Mutating a nanobody against phosphocarrier protein HPr

The target is phosphocarrier protein HPr from Thermodesulfobacteriota.

Target sequence: MACNHALHLVLAVEEDIRSGYVCDAVVQEQIISVRNELGIHARPAAQIAQAAQKYAAAVKIALDDREIDAKSILDILSLAAPRGTDLCIKARGHDAREAVTHIVRLFEDRFGEDR

Starting nanobody, numbered sequentially along the chain: QVQLVESGGGLVQAGGSLRLSCAASGNLSNMLAAGWYRQTPGSQRELVATILYLRGRFAGNTNYVDSVKGRFTISGDNAKNTVYLQMSSLKPEDTAVYYCNLQLLDVRRNSLIDYWGQGTQVTVSS

Predicted starting complex, target first:
């Protein structure tokens, strides 16, 4: 399930213009894989949510046709993502790049789990 | 606010089976997950198995570390607020202190509250 960067960017820009917002919105997307043996259980879900909450950007995680709020532990757990699952991390806002970078690093570090 | 009481550990020969139990009591509002960890001297505590608490019961996703898949099963008894680890085909490398963990959702902080048992020794002789 691949992110559609081009379509996502176009829709985000059109929404901002039509809503009348003066916005420095940045849109960032990145595909990452679940690498830890135990997958996304409660502790990784909490780490993701807490990291996402540090940013003003709206942060979403997409799997298949579902998109959930990355600031919600329960939403993240609903993905039921085992090791090997590819997820799309999406962020929109002035600090979207920083948000995606932070969350991607959590996945890359296997949430601090040895395996 | 929460107390966990573990039981079921002991000495067993390789190839044998044990069932660990973890009875939870206290204010169990917002239970989210339970798990079993294990630790050998000189090592960090390792998560072995976890189960989600969904819609008022231990019936959510289970996850296992690769070294125990097919041999260990985590489950729960909702009426007793008890979580089990059924261990089969035990190997000497499974020797460790096993700890029960219960994770509650702290809604206000959007975070987890961890509760731990005191640990129960499992020793697998060759």

Every structure and effect described here comes from computation, not from measurement.

The first design makes the mutation Leu32Tyr in the binder's CDR1, where leucine rests against the target's Leu77. Computationally, this binder compares very unfavorably with its parent, the starting nanobody. No reliable binding pose emerges, perhaps because a rigid phenol ring is too bulky for the site. Leu32 stays.

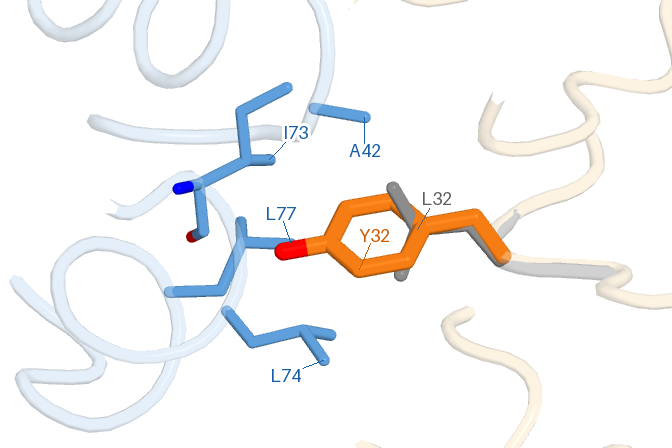
Leu32Tyr overlaid on the parent's pose near target Ala42, Ile73, Leu74 and Leu77, with the old side chain gray, the new one orange and the target's residues blue. Only one of the repeated predictions is pictured each time, with dashes for its possible hydrogen bonds; the text follows the consensus of the predictions, so the two can differ.

Next come Thr50His and Asp114Glu. In CDR2, Thr50 touches target His41, while Asp114 in CDR3 forms a salt bridge with target Arg43. Bearing these substitutions, the binder is predicted to bind less strongly. His50 adds a hydrogen bond to the target's Leu38 backbone and Glu114 keeps the bridge, but binder Asn110 loses its hydrogen bond to target Gln53. The larger side chains may shift the fit, and neither is kept.

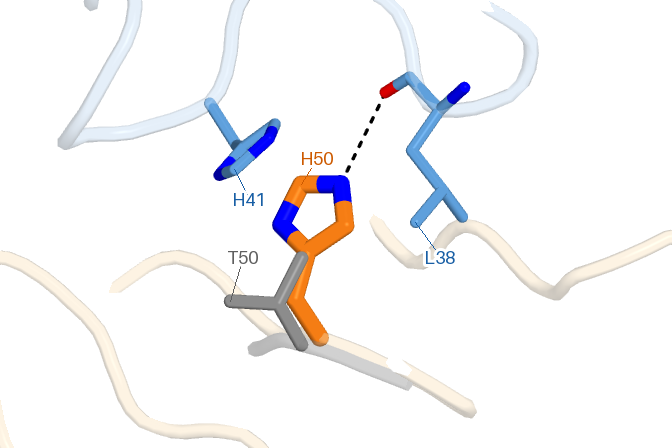
Thr50His beside target Leu38 and His41.

Asn110Tyr and Leu112Met both alter CDR3. Asn110 touches target Ile73 and hydrogen-bonds to Gln53 and the Lys71 backbone; Leu112 lies against target Ala42 and Ala46. The predicted verdict is strongly unfavorable, and the pair is dropped. With no dependable pose, the cause is uncertain, though tyrosine would struggle to reproduce the bonds of a small amide.

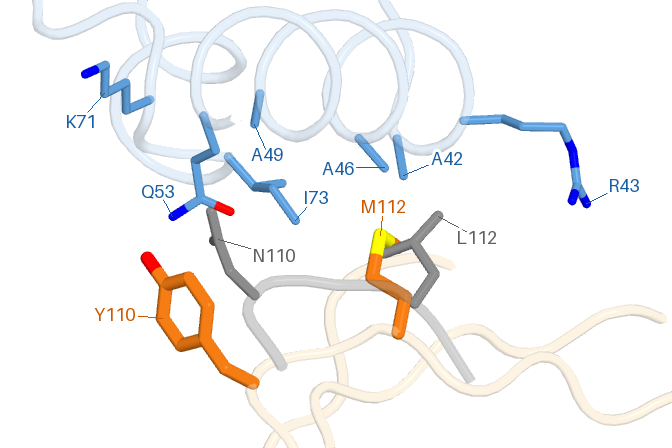
Asn110Tyr and Leu112Met overlaid on the parent's pose, near target Ala42, Ala46, Gln53, Lys71 and Ile73.

Met31His changes a CDR1 residue with no consistent target contact. The mutation raises predicted affinity, and this design becomes the parent. His31 makes no consistent contact either, although binder Leu112 now reaches target Arg43. The benefit may be indirect, perhaps through loop shape.

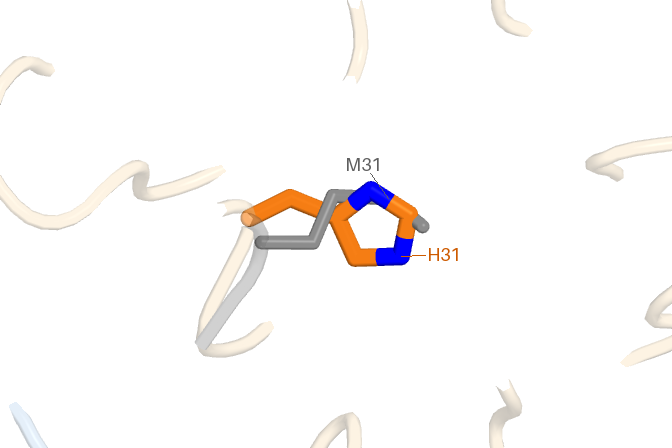
Met31His, with no target residue near enough to draw.

Asp114Glu now comes alone, lengthening the binder side chain that pairs with target Arg43. The prediction flags a loss of affinity, so aspartate stays. The salt bridge survives, and the contacts do not explain the loss; the shorter acid may simply hold the charge in a better position.

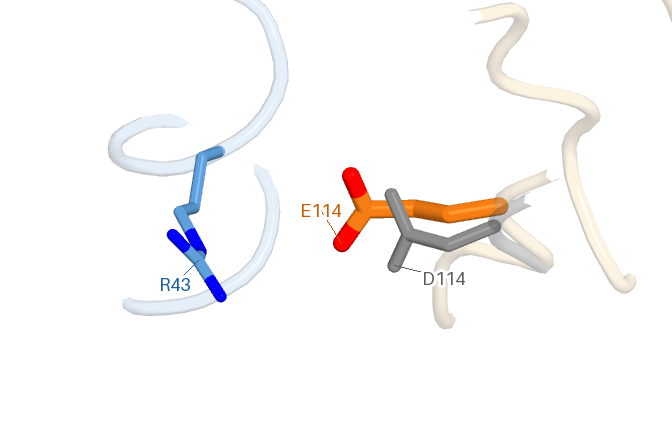
Asp114Glu beside target Arg43.

Leu105Ser replaces a CDR3 leucine that sits against target Ile73 and Leu74. This variant's affinity is estimated to be far below the parent's, and it is set aside. The model cannot place the binder with confidence. A small, polar serine probably leaves this hydrophobic patch poorly covered.

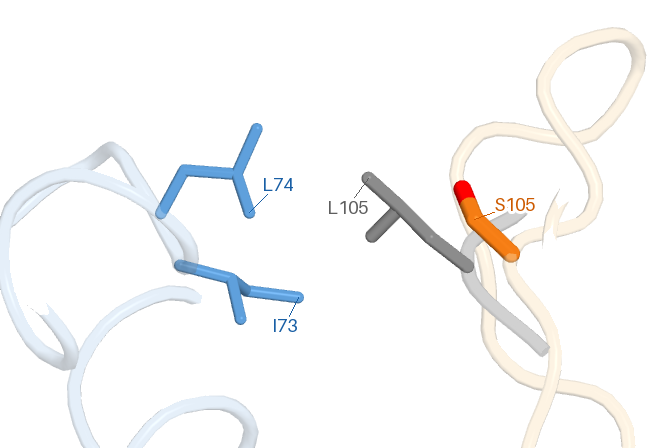
Leu105Ser overlaid on the parent's pose beside target Ile73 and Leu74.

The following design pairs Asn30Arg, at a CDR1 position without lasting target contact, with Leu105Ile, again facing target Ile73 and Leu74. Computationally, it binds more favorably than the parent and takes its place. Arg30 finds no lasting partner, and Ile105 keeps the leucine's neighbors. Binder His31 and Val107 now meet target Leu74, and Asn110 meets target Ala49, while binder Leu32 leaves target Leu77 and binder Tyr37 loses its hydrogen bond to target Arg43. The loops may settle more snugly around Leu74, but neither mutation can be credited alone.

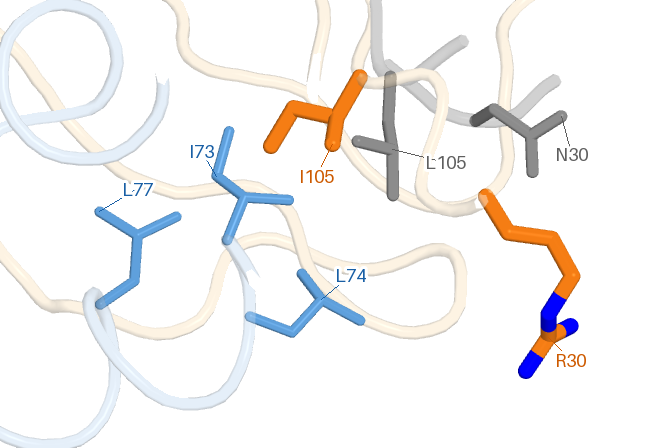
Leu105Ile and Asn30Arg, with target Ile73, Leu74 and Leu77.

Arg109Ser and Leu112Met return to CDR3, where Arg109 only grazes target Gln50 and Gln53, and Leu112 covers target Ala42, Arg43 and Ala46. With these substitutions, the binder is expected to bind much less strongly, so the parent stands. Both new residues keep the same partners, leaving the drop unexplained by contacts.

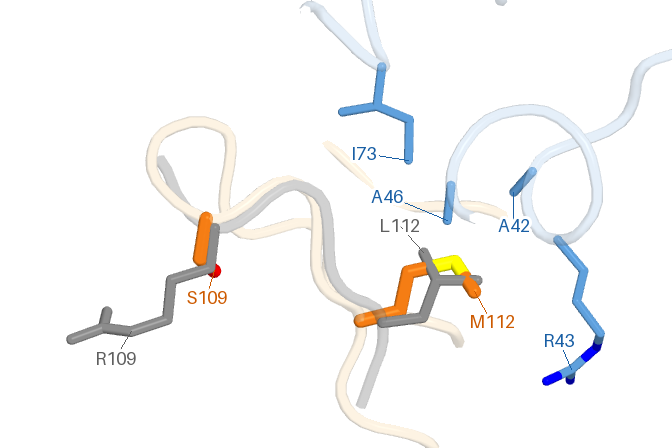
Leu112Met and Arg109Ser, with target Ala42, Arg43, Ala46 and Ile73.

Leu52Val shortens a CDR2 residue touching target Leu77, and Ser111Lys replaces a CDR3 residue that brushes target Gln50. The computed verdict is unfavorable, and both are discarded. Val52 still reaches Leu77, Lys111 skims target Ile73, and binder Leu54 gains target Leu74, Leu77 and Ser78. However, binder Asn110 loses its contact with target Ala49 and its hydrogen bonds to Gln50 and Gln53, which may outweigh the added packing.

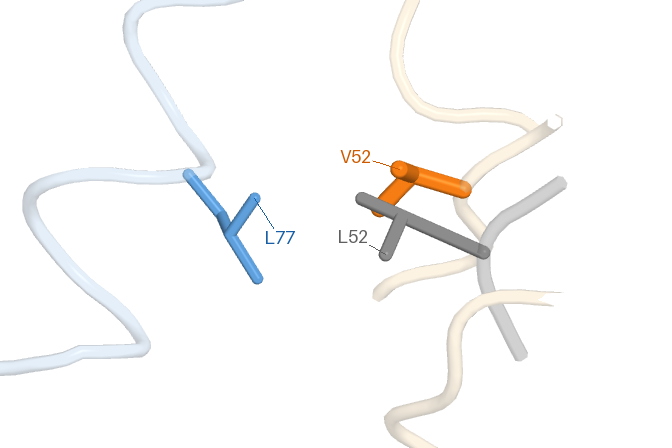
Leu52Val beside target Leu77.

Val107Arg puts a long, charged side chain where the CDR3 valine meets target Leu74. It sharply lowers predicted affinity and is not kept. Arg107 hardly reaches Leu74, binder His31 loses that residue, and binder Asn110 gives up target Ala49 and a hydrogen bond to the Ile73 backbone. Arginine probably suits this compact, nonpolar contact poorly.

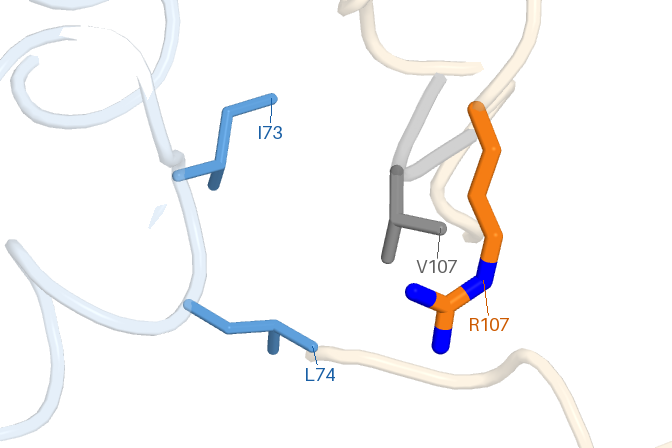
Val107Arg near target Ile73 and Leu74.

Val107Trp gives the same Leu74-facing binder position a large aromatic ring. The model flags a large affinity loss, so valine remains. Trp107 does touch target Leu74, but binder His31 again loses it, and binder Asn110 loses target Ala49 and its backbone hydrogen bond to Gln50. Read alongside arginine, this suggests that bulk here disturbs the neighbors even when it is hydrophobic.

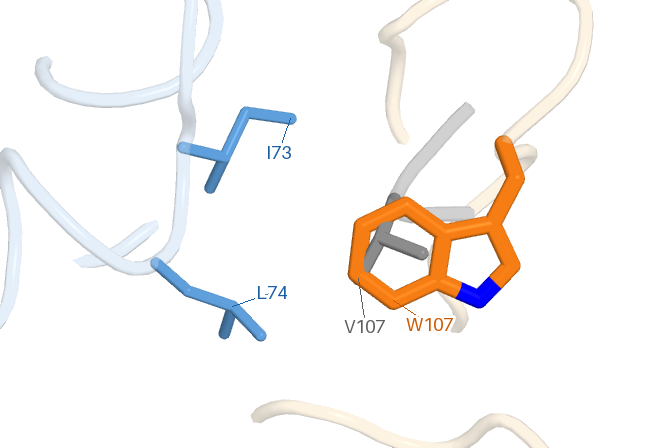
Val107Trp near target Ile73 and Leu74.

Leu112Phe enlarges the binder residue lying across target Ala42, Arg43 and Ala46. Estimated affinity is much lower than that of the parent, which is retained. Phe112 keeps those partners, but binder Thr50, Val65 and Asn110 lose their packing against target His41, Leu38 and Gln53, respectively. The ring may wedge the surfaces apart elsewhere.

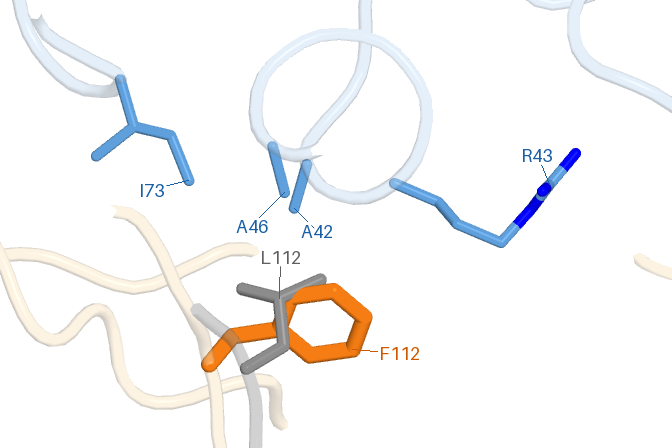
Leu112Phe with target Ala42, Arg43, Ala46 and Ile73.

Ile105Tyr places a ring at the binder position covering target Ile73 and Leu74. In the calculation, this design compares very poorly with the parent, and isoleucine stays. Tyr105 touches both residues, but binder His31 and Val107 lose target Leu74, and Asn110 loses target Ala49. Together with serine, this points to a need for a medium-sized aliphatic side chain.

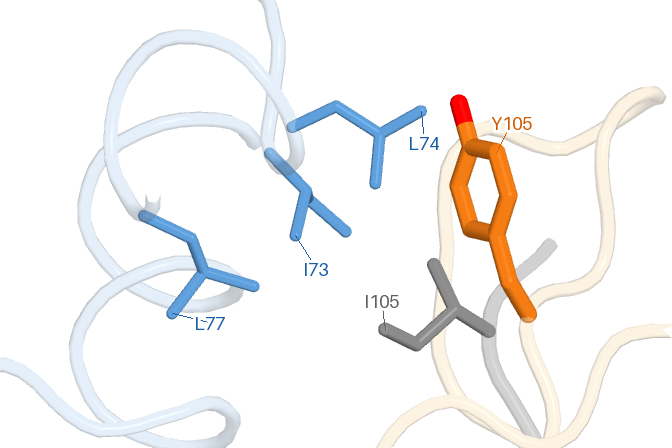
Ile105Tyr with target Ile73, Leu74 and Leu77.

Arg109Leu and Asn110Thr change adjacent binder residues. Arg109 skims target Gln50 and Gln53; Asn110 contacts target Ala49 and hydrogen-bonds to Gln50, Gln53 and the backbone of Lys71 and Ile73. So modified, the binder is predicted to bind far less strongly, and the pair is dropped. Leu109 has no regular contact, while Thr110 keeps the glutamine bonds but misses those to Lys71 and Ile73. The missing amide is a plausible cause, though removing Arg109 may also matter.

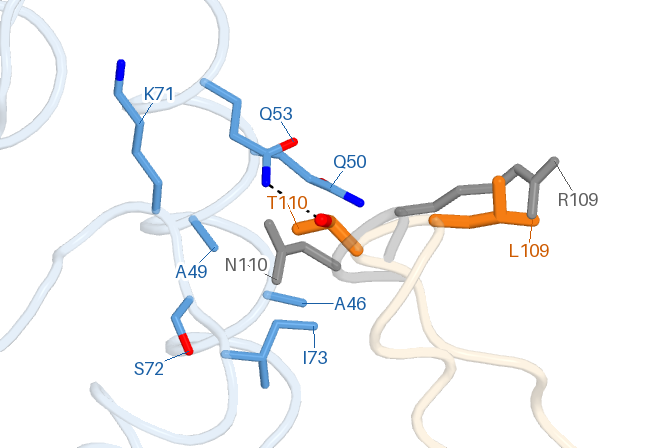
Asn110Thr and Arg109Leu near target Ala49, Gln50, Gln53, Lys71 and Ile73.

Leu112Asp brings a negative charge to the binder position against target Ala42, Arg43 and Ala46. The modelled verdict is heavily unfavorable, with no trustworthy pose, and leucine stays. Despite the nearby arginine, burying a carboxylate against alanines probably costs too much.

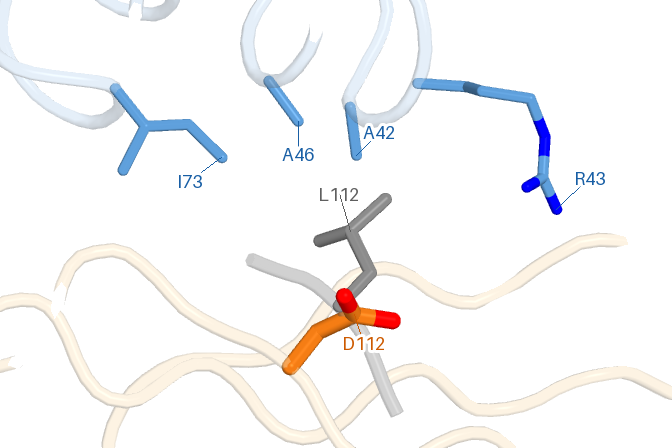
Leu112Asp overlaid on the parent's pose near target Ala42, Arg43, Ala46 and Ile73.

Ser111Thr and Leu112Ile add branching close to the binder's backbone, where Ser111 brushes target Gln50 and Leu112 spans target Ala42, Arg43 and Ala46. Together they lower predicted affinity and are not adopted. Thr111 still brushes Gln50, but Ile112 retains only Arg43, and binder Thr50 and Val65 lose target His41 and Leu38. Isoleucine's shape may fit the alanines less well, although its effect is not isolated.

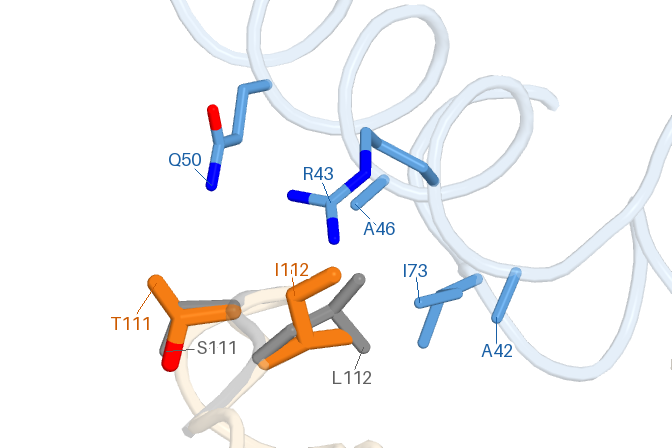
Leu112Ile and Ser111Thr with target Ala42, Arg43, Ala46 and Gln50.

The best design overall carries Asn30Arg, Met31His and Leu105Ile. It has a confidently modelled interface and is predicted to bind far better than the starting nanobody.

Final sequence: QVQLVESGGGLVQAGGSLRLSCAASGNLSRHLAAGWYRQTPGSQRELVATILYLRGRFAGNTNYVDSVKGRFTISGDNAKNTVYLQMSSLKPEDTAVYYCNLQLIDVRRNSLIDYWGQGTQVTVSS

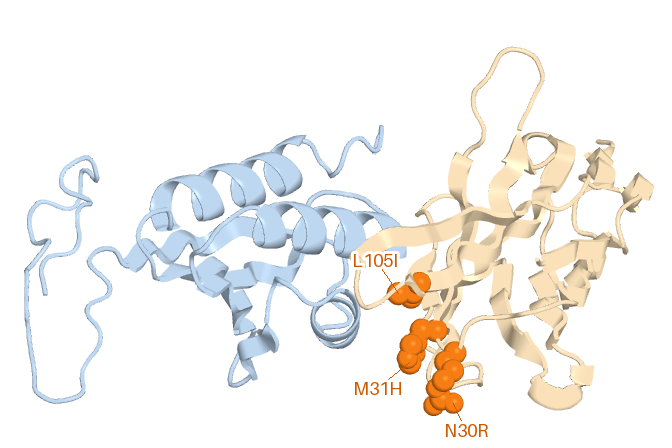
The final complex, with the target pale blue, the binder pale orange and side chains that differ from the start as orange spheres.

For this target, the predictions favor modestly sized aliphatic side chains on the nonpolar surfaces: binder Ile105 and Val107 against target Ile73 and Leu74, and binder Leu112 across target Ala42, Arg43 and Ala46. Histidine is preferred to methionine at binder position 31, where it comes to touch target Leu74. Among polar contacts, they favor the short Asp114 opposite target Arg43, and Asn110 bonding to target Gln50, Gln53 and the Lys71 and Ile73 backbone, though that asparagine is only ever changed alongside another residue.

Other contacts carry the interface without being tested singly. Binder Leu52 meets target Leu77, binder Leu47, Thr50, Asn63 and Val65 cover target Leu38 and His41, and binder Glu46 and Asp66 pair with target Arg115 and Arg83, respectively.

The predictions disfavor aromatic bulk at binder positions 32, 105, 107 and 112, and polar or charged replacements at 105, 107 and 112. A side chain that keeps its own partners can still cost its neighbors theirs, so judge each mutation across the whole interface.